# Nanobody substitutions at a plant peptidylprolyl isomerase interface

The target is a plant peptidylprolyl isomerase: MGQPNGKKATPGKQVMVSYTGKLQKNGEVFDSNKNGFNFLLGVGQVIKGWDVGVNGMRIGDKRKLTIPPSMGYGARGAGGDIPPNAWLTFDVKLLDVK

The starting nanobody, numbered sequentially along its chain: QVQLVETGGGLVQPGGSLRLSCTASGFTVGDSAMNWVRQAPGKGLEWLSGIDSDDGSTYYADSVKGRFTISRDNAKNTLYLQMNSLQPDDTAVYFCAKPFSLVIFWTDFISDMYYWGQGTQVTVSS

Predicted structure:
Amino acid sequence: MGQPNGKKATPGKQVMVSYTGKLQKNGEVFDSNKNGFNFLLGVGQVIKGWDVGVNGMRIGDKRKLTIPPSMGYGARGAGGDIPPNAWLTFDVKLLDVK
Amino acid sequence: QVQLVETGGGLVQPGGSLRLSCTASGFTVGDSAMNWVRQAPGKGLEWLSGIDSDDGSTYYADSVKGRFTISRDNAKNTLYLQMNSLQPDDTAVYFCAKPFSLVIFWTDFISDMYYWGQGTQVTVSS
Repeated sequence: MGQPNGKKATPGKQVMVSYTGKLQKNGEVFDSNKNGFNFLLGVGQVIKGWDVGVNGMRIGDKRKLTIPPSMGYGARGAGGDIPPNAWLTFDVKLLDVK
Repeated sequence: QVQLVETGGGLVQPGGSLRLSCTASGFTVGDSAMNWVRQAPGKGLEWLSGIDSDDGSTYYADSVKGRFTISRDNAKNTLYLQMNSLQPDDTAVYFCAKPFSLVIFWTDFISDMYYWGQGTQVTVSS
């Protein structure tokens, strides 16, 4: 679960993660970032499943998130890559907290 | 084959206005976090404004809040920046930019921007 004394991701903080996102139904990767992706935690910059699922991670932690449509892209989906009502899985590693 | 092309820059007097356009191809502007960023001579990149792909909420840096307005026209696949009350300190190359990631609805982090246009020069002469 990462470093026990590592800086903790909490709402309002800038966090950096690496991740791979897949459709649960078929395992198809729809999005990935291995270098570092930044956002403000807990303010709706990202899908709800991330604001909930990254909260409490410490630097170096890895989590597998399973995200229902209500916490992802809902009935609308996203572009051509995420169909309506999709369940999502993410492998997420917290790289930094500022 | 995402492409972003900025137009509408030019020379303007202090107090003047300009409207910048960013025509997109390879994606629909309403499906992505879209942003305006500028680089003044000898300075780093400064995030100015963004429009959210979830509900269309708009966001502004304090330096331009009240003077600049971001908008989009999904039918024309175009992002806009209306710039009013321009001052010499607004002289810069202006870029539209977007992140690669689908999980983000909006971002003001320059490091999240992956696709960039070529930029358009705005010069406010005193």

All structures and outcomes here come from computed predictions, not binding measurements.

## CDR3 and the surface around target Phe37

The first mutant has asparagine in place of Ser101 and glutamine in place of Thr107. Ser101 hydrogen-bonds to target Tyr19 and Asp31 and rests against Phe37, while Thr107 only grazes target Gln45. The pair is predicted to destabilize the complex severely. No reliable bound structure emerges, so the cause is unclear.

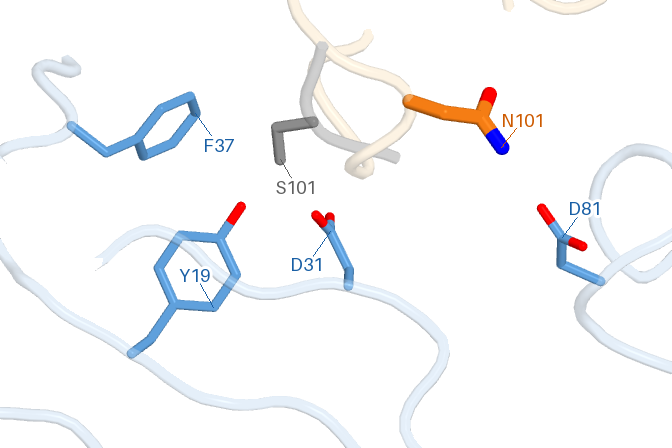
Asparagine (orange) in place of Ser101 (gray), overlaid on the parent's pose, with target Tyr19, Asp31 and Phe37 (blue). Each close-up shows one of several predicted models, with close polar atoms joined by dashes; some don't hold up in repeat predictions, and the text doesn't count them.

Next come tryptophan in place of Ser53, threonine in place of Trp106 and leucine in place of Asp112. The originals touch target Arg76, Gln45 and Phe37/Asn38, respectively. A much weaker binder is expected. It cannot be placed confidently, and no single substitution can be blamed.

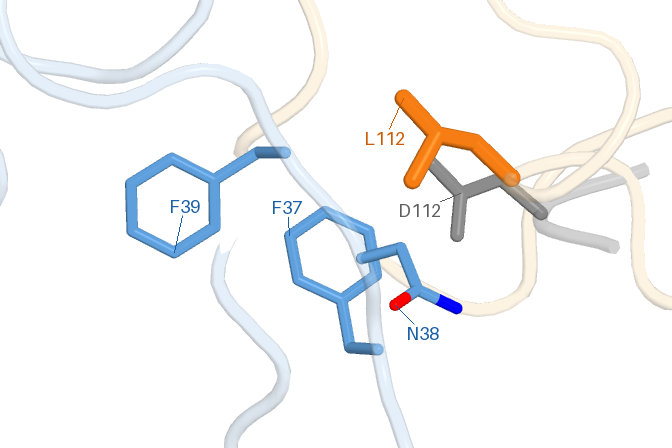
Leucine in place of Asp112, near target Phe37 and Asn38.

Tryptophan in place of Ser101, alone, removes the hydroxyl that bonds to target Tyr19 and Asp31. This is expected to hurt. The new geometry is uncertain, but an indole probably fits poorly in a small polar site.

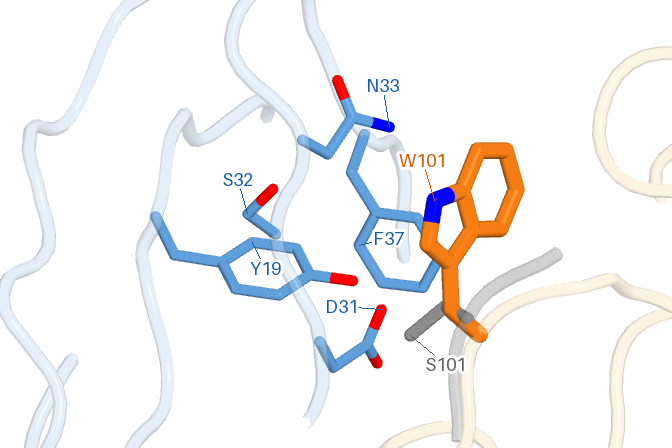
Tryptophan in place of Ser101, near target Tyr19 and Asp31.

Serine in place of Phe100 comes with threonine in place of Val103. Phe100 brushes target Asp31 and Ser32, whereas Val103 sits among target Phe37, Trp50 and Phe90. The mutant is expected to be a far weaker binder and has no dependable pose. Burying a hydroxyl in that aromatic pocket may be costly, though Phe100 could also support the loop.

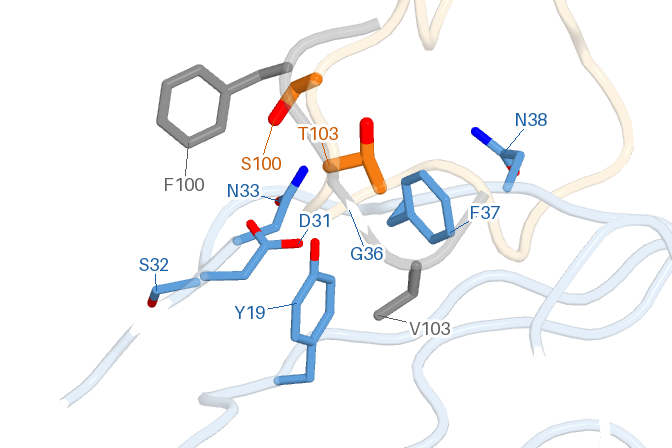
Threonine in place of Val103 and serine in place of Phe100, overlaid on the parent's pose near target Asp31 and Phe37.

Another mutant puts histidine in place of Phe109, which lies against target Gln14, Asn38 and Phe39, and asparagine in place of Asp112, which bonds to the target's Asn38 backbone. It is predicted to stabilize the complex and becomes the parent. His109 hydrogen-bonds to target Gln14, while Asn112 keeps the backbone bond without a charge, perhaps making it cheaper to shed water. Either could be responsible.

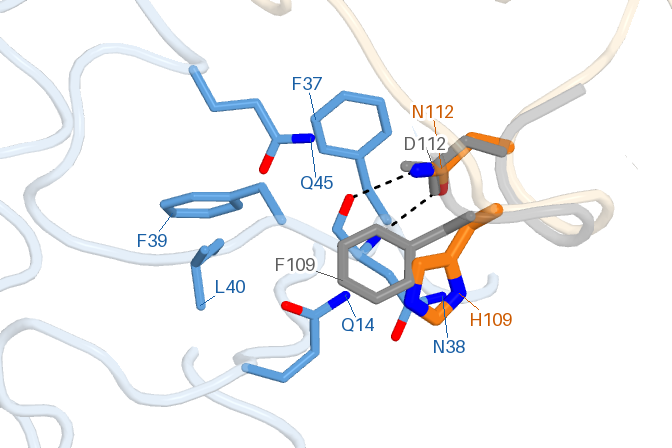
Histidine in place of Phe109 and asparagine in place of Asp112, near target Gln14 and Asn38.

## The pocket rim and the target's Arg76 loop

Isoleucine in place of Leu102 accompanies tyrosine in place of Trp106 and leucine in place of Asn112. The old residues contact target Tyr73/Ala78, Gln45 and Phe37/Asn38, respectively. This is expected to hurt badly, leaving no trustworthy pose. Isoleucine's branching near the backbone is one possible strain.

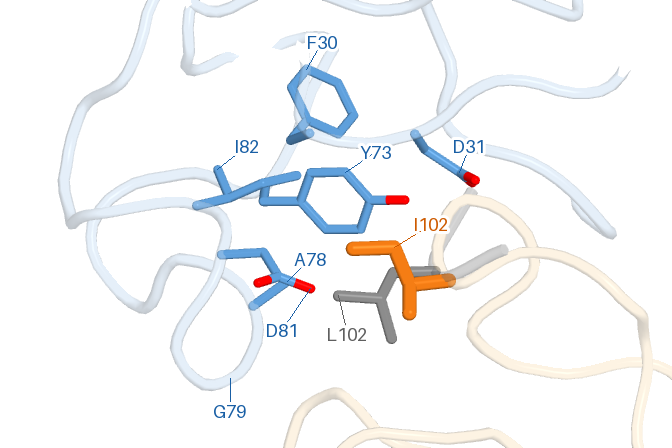
Isoleucine in place of Leu102, near target Tyr73 and Ala78.

Now take tyrosine in place of the binder's Asp31, serine in place of Ile104 and arginine in place of Phe105. The aspartate, in CDR1, bonds to the target's Gly79 backbone. Ile104 touches target Phe37, Gln45 and Val46, and Phe105 lies along target Gln45 to Ile47. This mutant is expected to be a stronger binder, and all three substitutions carry forward.

Tyr31 covers target Arg76 through Gly79, Ser104 still touches target Phe37, and Arg105 keeps phenylalanine's contacts. A glycine-rich loop offers exposed backbone for a ring to lie on, which may explain the gain, though tyrosine is not isolated here.

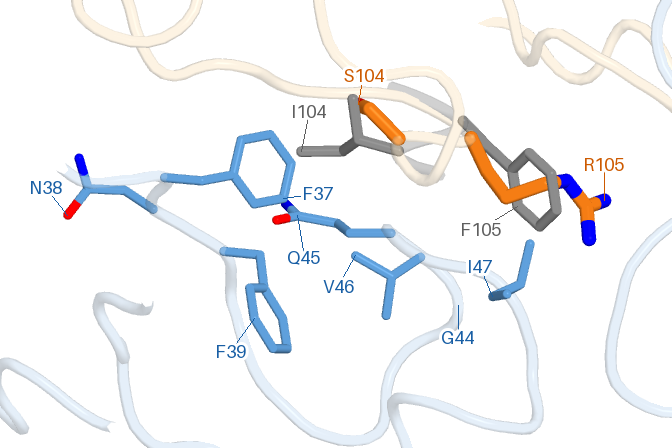
Arginine in place of Phe105 and serine in place of Ile104, near target Phe37 and Gln45.

Histidine in place of Leu102 changes a side chain resting against target Asp31 and Asp81. The substitution is predicted to destabilize the complex. Histidine adds hydrogen bonds to target Asp81 and the Phe30 backbone, so the contacts don't explain the loss. Perhaps those bonds fail to repay burying a polar ring.

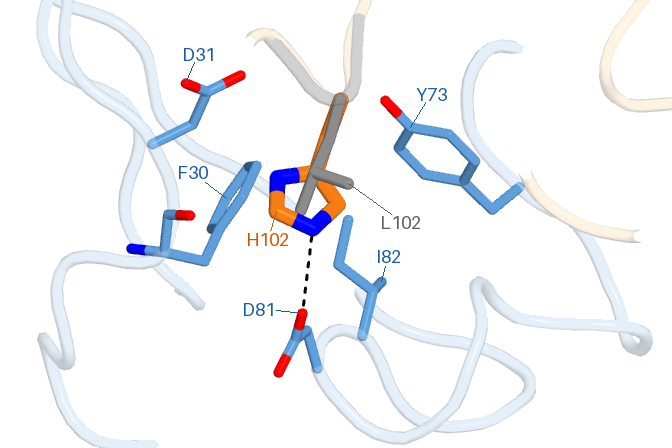
Histidine in place of Leu102, near target Phe30 and Asp81.

Arginine in place of Ser101 and phenylalanine in place of Ser104 enlarge two residues touching target Phe37. A weaker binder is expected. Arg101 forms a salt bridge with target Asp31 but loses the Tyr19 bond, and Phe104 reaches target Gln45. CDR1 loses some of its hold on the target's Arg76 loop, suggesting that the bulk shifts the nanobody.

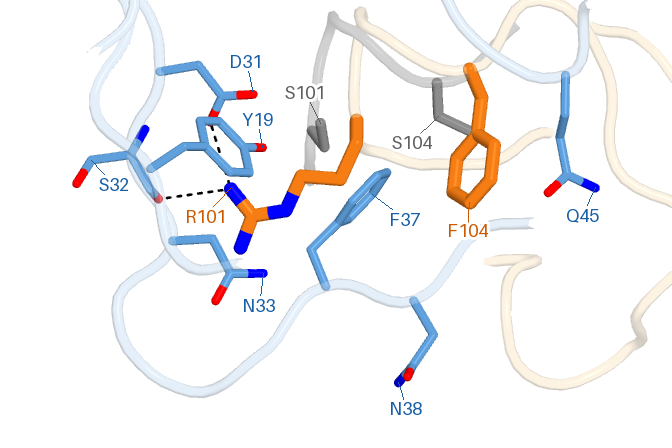
Arginine in place of Ser101 and phenylalanine in place of Ser104, near target Asp31 and Phe37.

Serine in place of Tyr31, tyrosine in place of Leu102 and aspartate in place of Asn112 alter contacts with the target's Arg76 loop, Asp31/Asp81 and Phe37/Asn38, respectively. Together they are predicted to destabilize the complex greatly. With no credible pose, lost loop coverage and crowding at binder position 102 are only guesses.

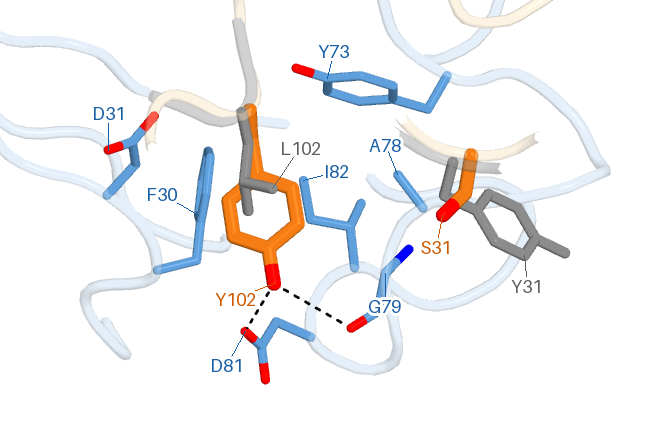
Tyrosine in place of Leu102 and serine in place of Tyr31, near target Gly79 and Asp81.

Valine in place of Ser53, whose backbone bonds to target Arg76, joins lysine in place of Ser101 at the polar site and aspartate in place of Val103 in the aromatic pocket. This is expected to be a much weaker binder. Its placement is unresolved, but a charge among aromatic rings is a likely liability.

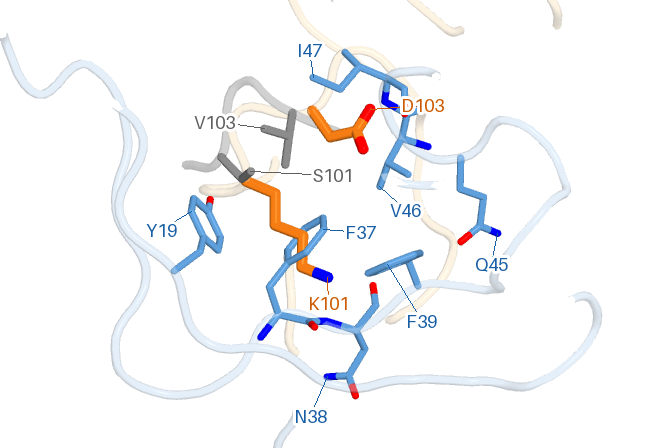
Aspartate in place of Val103 and lysine in place of Ser101, overlaid on the parent's pose near target Tyr19, Phe37 and Ile47.

Arginine in place of Tyr31 exchanges only the ring covering target Arg76 through Gly79. It is expected to hurt. Arg31 bonds to the target's Gly77 backbone but sits near Arg76, which loses its bonds to binder Gly30 and Ser53. Charge repulsion and reduced coverage probably both contribute.

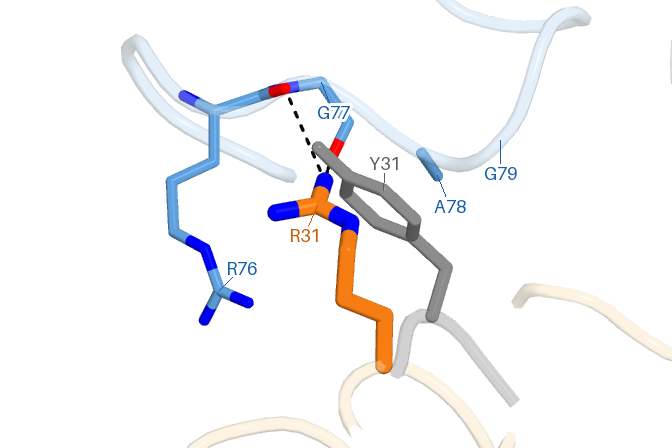
Arginine in place of Tyr31, near target Arg76 and Gly77.

Glutamate in place of Ser53 is combined with leucine in place of Ser101 and isoleucine in place of Leu102. The originals hydrogen-bond to target Arg76, Tyr19/Asp31 and Asp31/Tyr73, respectively. The set is predicted to destabilize the complex sharply. No convincing pose results, although leucine clearly cannot supply serine's hydroxyl bonds.

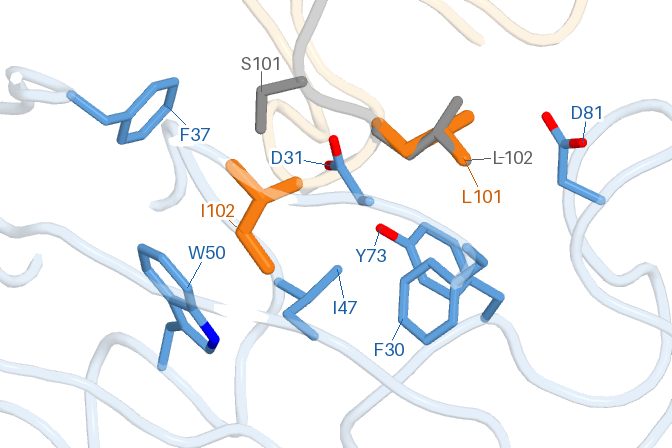
Isoleucine in place of Leu102 and leucine in place of Ser101, near target Asp31, Phe37 and Tyr73.

## The target's Asn38 strand and the wider interface

Phenylalanine in place of His109 restores the starting residue where histidine bonds to target Gln14 and touches Asn38. This is expected to help, and the mutant becomes the parent. Phe109 spreads across target Gln14, Asn38, Phe39 and Leu40, so broad packing seems worth more than that hydrogen bond. This hints that Asn112 drove the earlier paired gain, although the background has since changed.

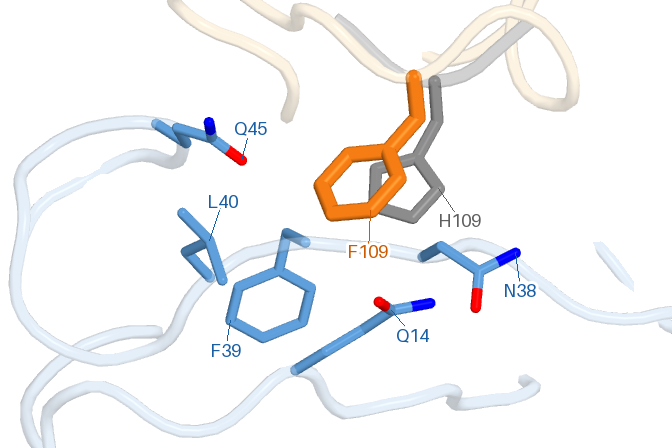
Phenylalanine in place of His109, near target Gln14, Phe39 and Leu40.

The next mutant has aspartate in place of Tyr31, on the target's Arg76 loop, plus asparagine in place of Phe109 and aspartate in place of Asn112, both on its Asn38 strand. A far weaker binder is expected. Binder Asp31 touches only target Ala78, positions 109 and 112 make no lasting contact, and binder Asp54 loses its salt bridge to target Arg76. Both flanks apparently loosen together.

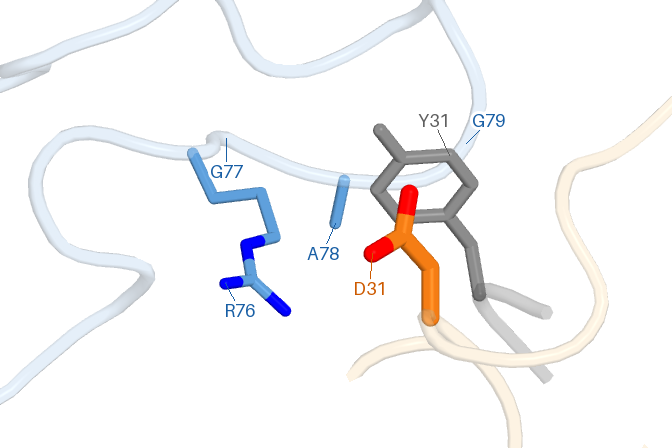
Aspartate in place of Tyr31, near target Arg76 through Gly79.

Tyrosine in place of Val103 changes only the residue nestled among target Phe37, Trp50 and Phe90. It is expected to hurt severely. The pose becomes unreliable, most likely because the pocket cannot accommodate so large a side chain.

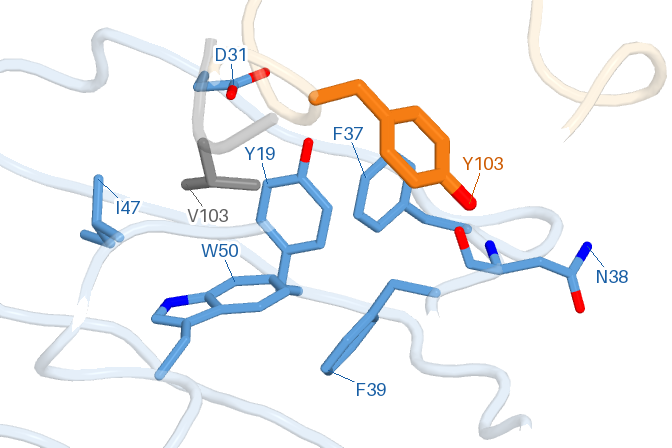
Tyrosine in place of Val103, overlaid on the parent's pose near target Phe37 and Trp50.

Tryptophan in place of Gly30 and of Leu102 comes with leucine in place of Trp106. The original backbones bond to target Arg76, Asp31/Tyr73 and Gln45, respectively. These substitutions are predicted to destabilize the complex greatly. Two new indoles could crowd the interface, but there is no dependable structure to check.

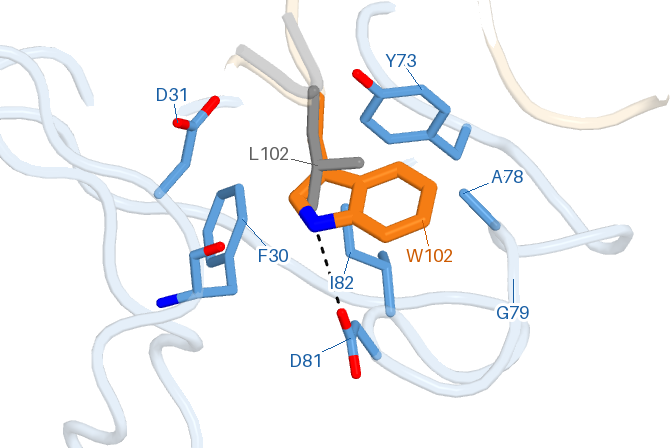
Tryptophan in place of Leu102, near target Asp31, Tyr73 and Asp81.

Tyrosine in place of Asp54, the salt-bridge partner of target Arg76, joins phenylalanine in place of Arg105, beside target Gln45 and Val46, and asparagine in place of Phe109, on the target's Asn38 strand. The result is expected to be a much weaker binder. Phe105 adds contacts with target Ile47 and Tyr73, but Tyr54 finds no steady partner and Asn109 only skims the surface. Those losses plausibly outweigh the added packing.

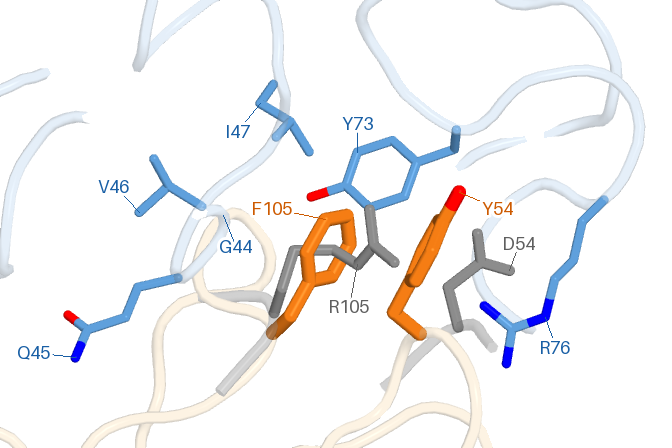
Phenylalanine in place of Arg105 and tyrosine in place of Asp54, near target Gln45, Tyr73 and Arg76.

## What this target wants from a binder

The best design carries Tyr31, Ser104, Arg105 and Asn112 and is expected to be a far stronger binder than the start: QVQLVETGGGLVQPGGSLRLSCTASGFTVGYSAMNWVRQAPGKGLEWLSGIDSDDGSTYYADSVKGRFTISRDNAKNTLYLQMNSLQPDDTAVYFCAKPFSLVSRWTDFISNMYYWGQGTQVTVSS

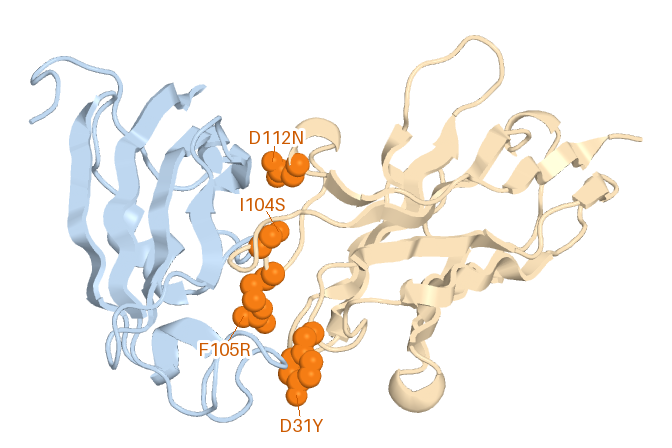
The final complex, with the target pale blue, the binder pale orange and side chains differing from the start as orange spheres.

At the center, the predictions favor a small hydroxyl at binder position 101, leucine at 102 and a compact hydrophobic valine at 103 in the aromatic pocket. Binder positions 105 and 106 add backbone bonds to target Gln45.

On the flanks, they favor aromatic rings: Tyr31 over the target's glycine-rich loop and Phe109 on its Asn38 strand. Less directly, they support an acidic Asp54 facing target Arg76 and a neutral amide at binder position 112.

They disfavor larger residues at binder position 101, polarity or bulk at 102 and 103, and positive charge at 31. Extra hydrogen bonds or salt bridges are not enough on their own to improve predicted binding.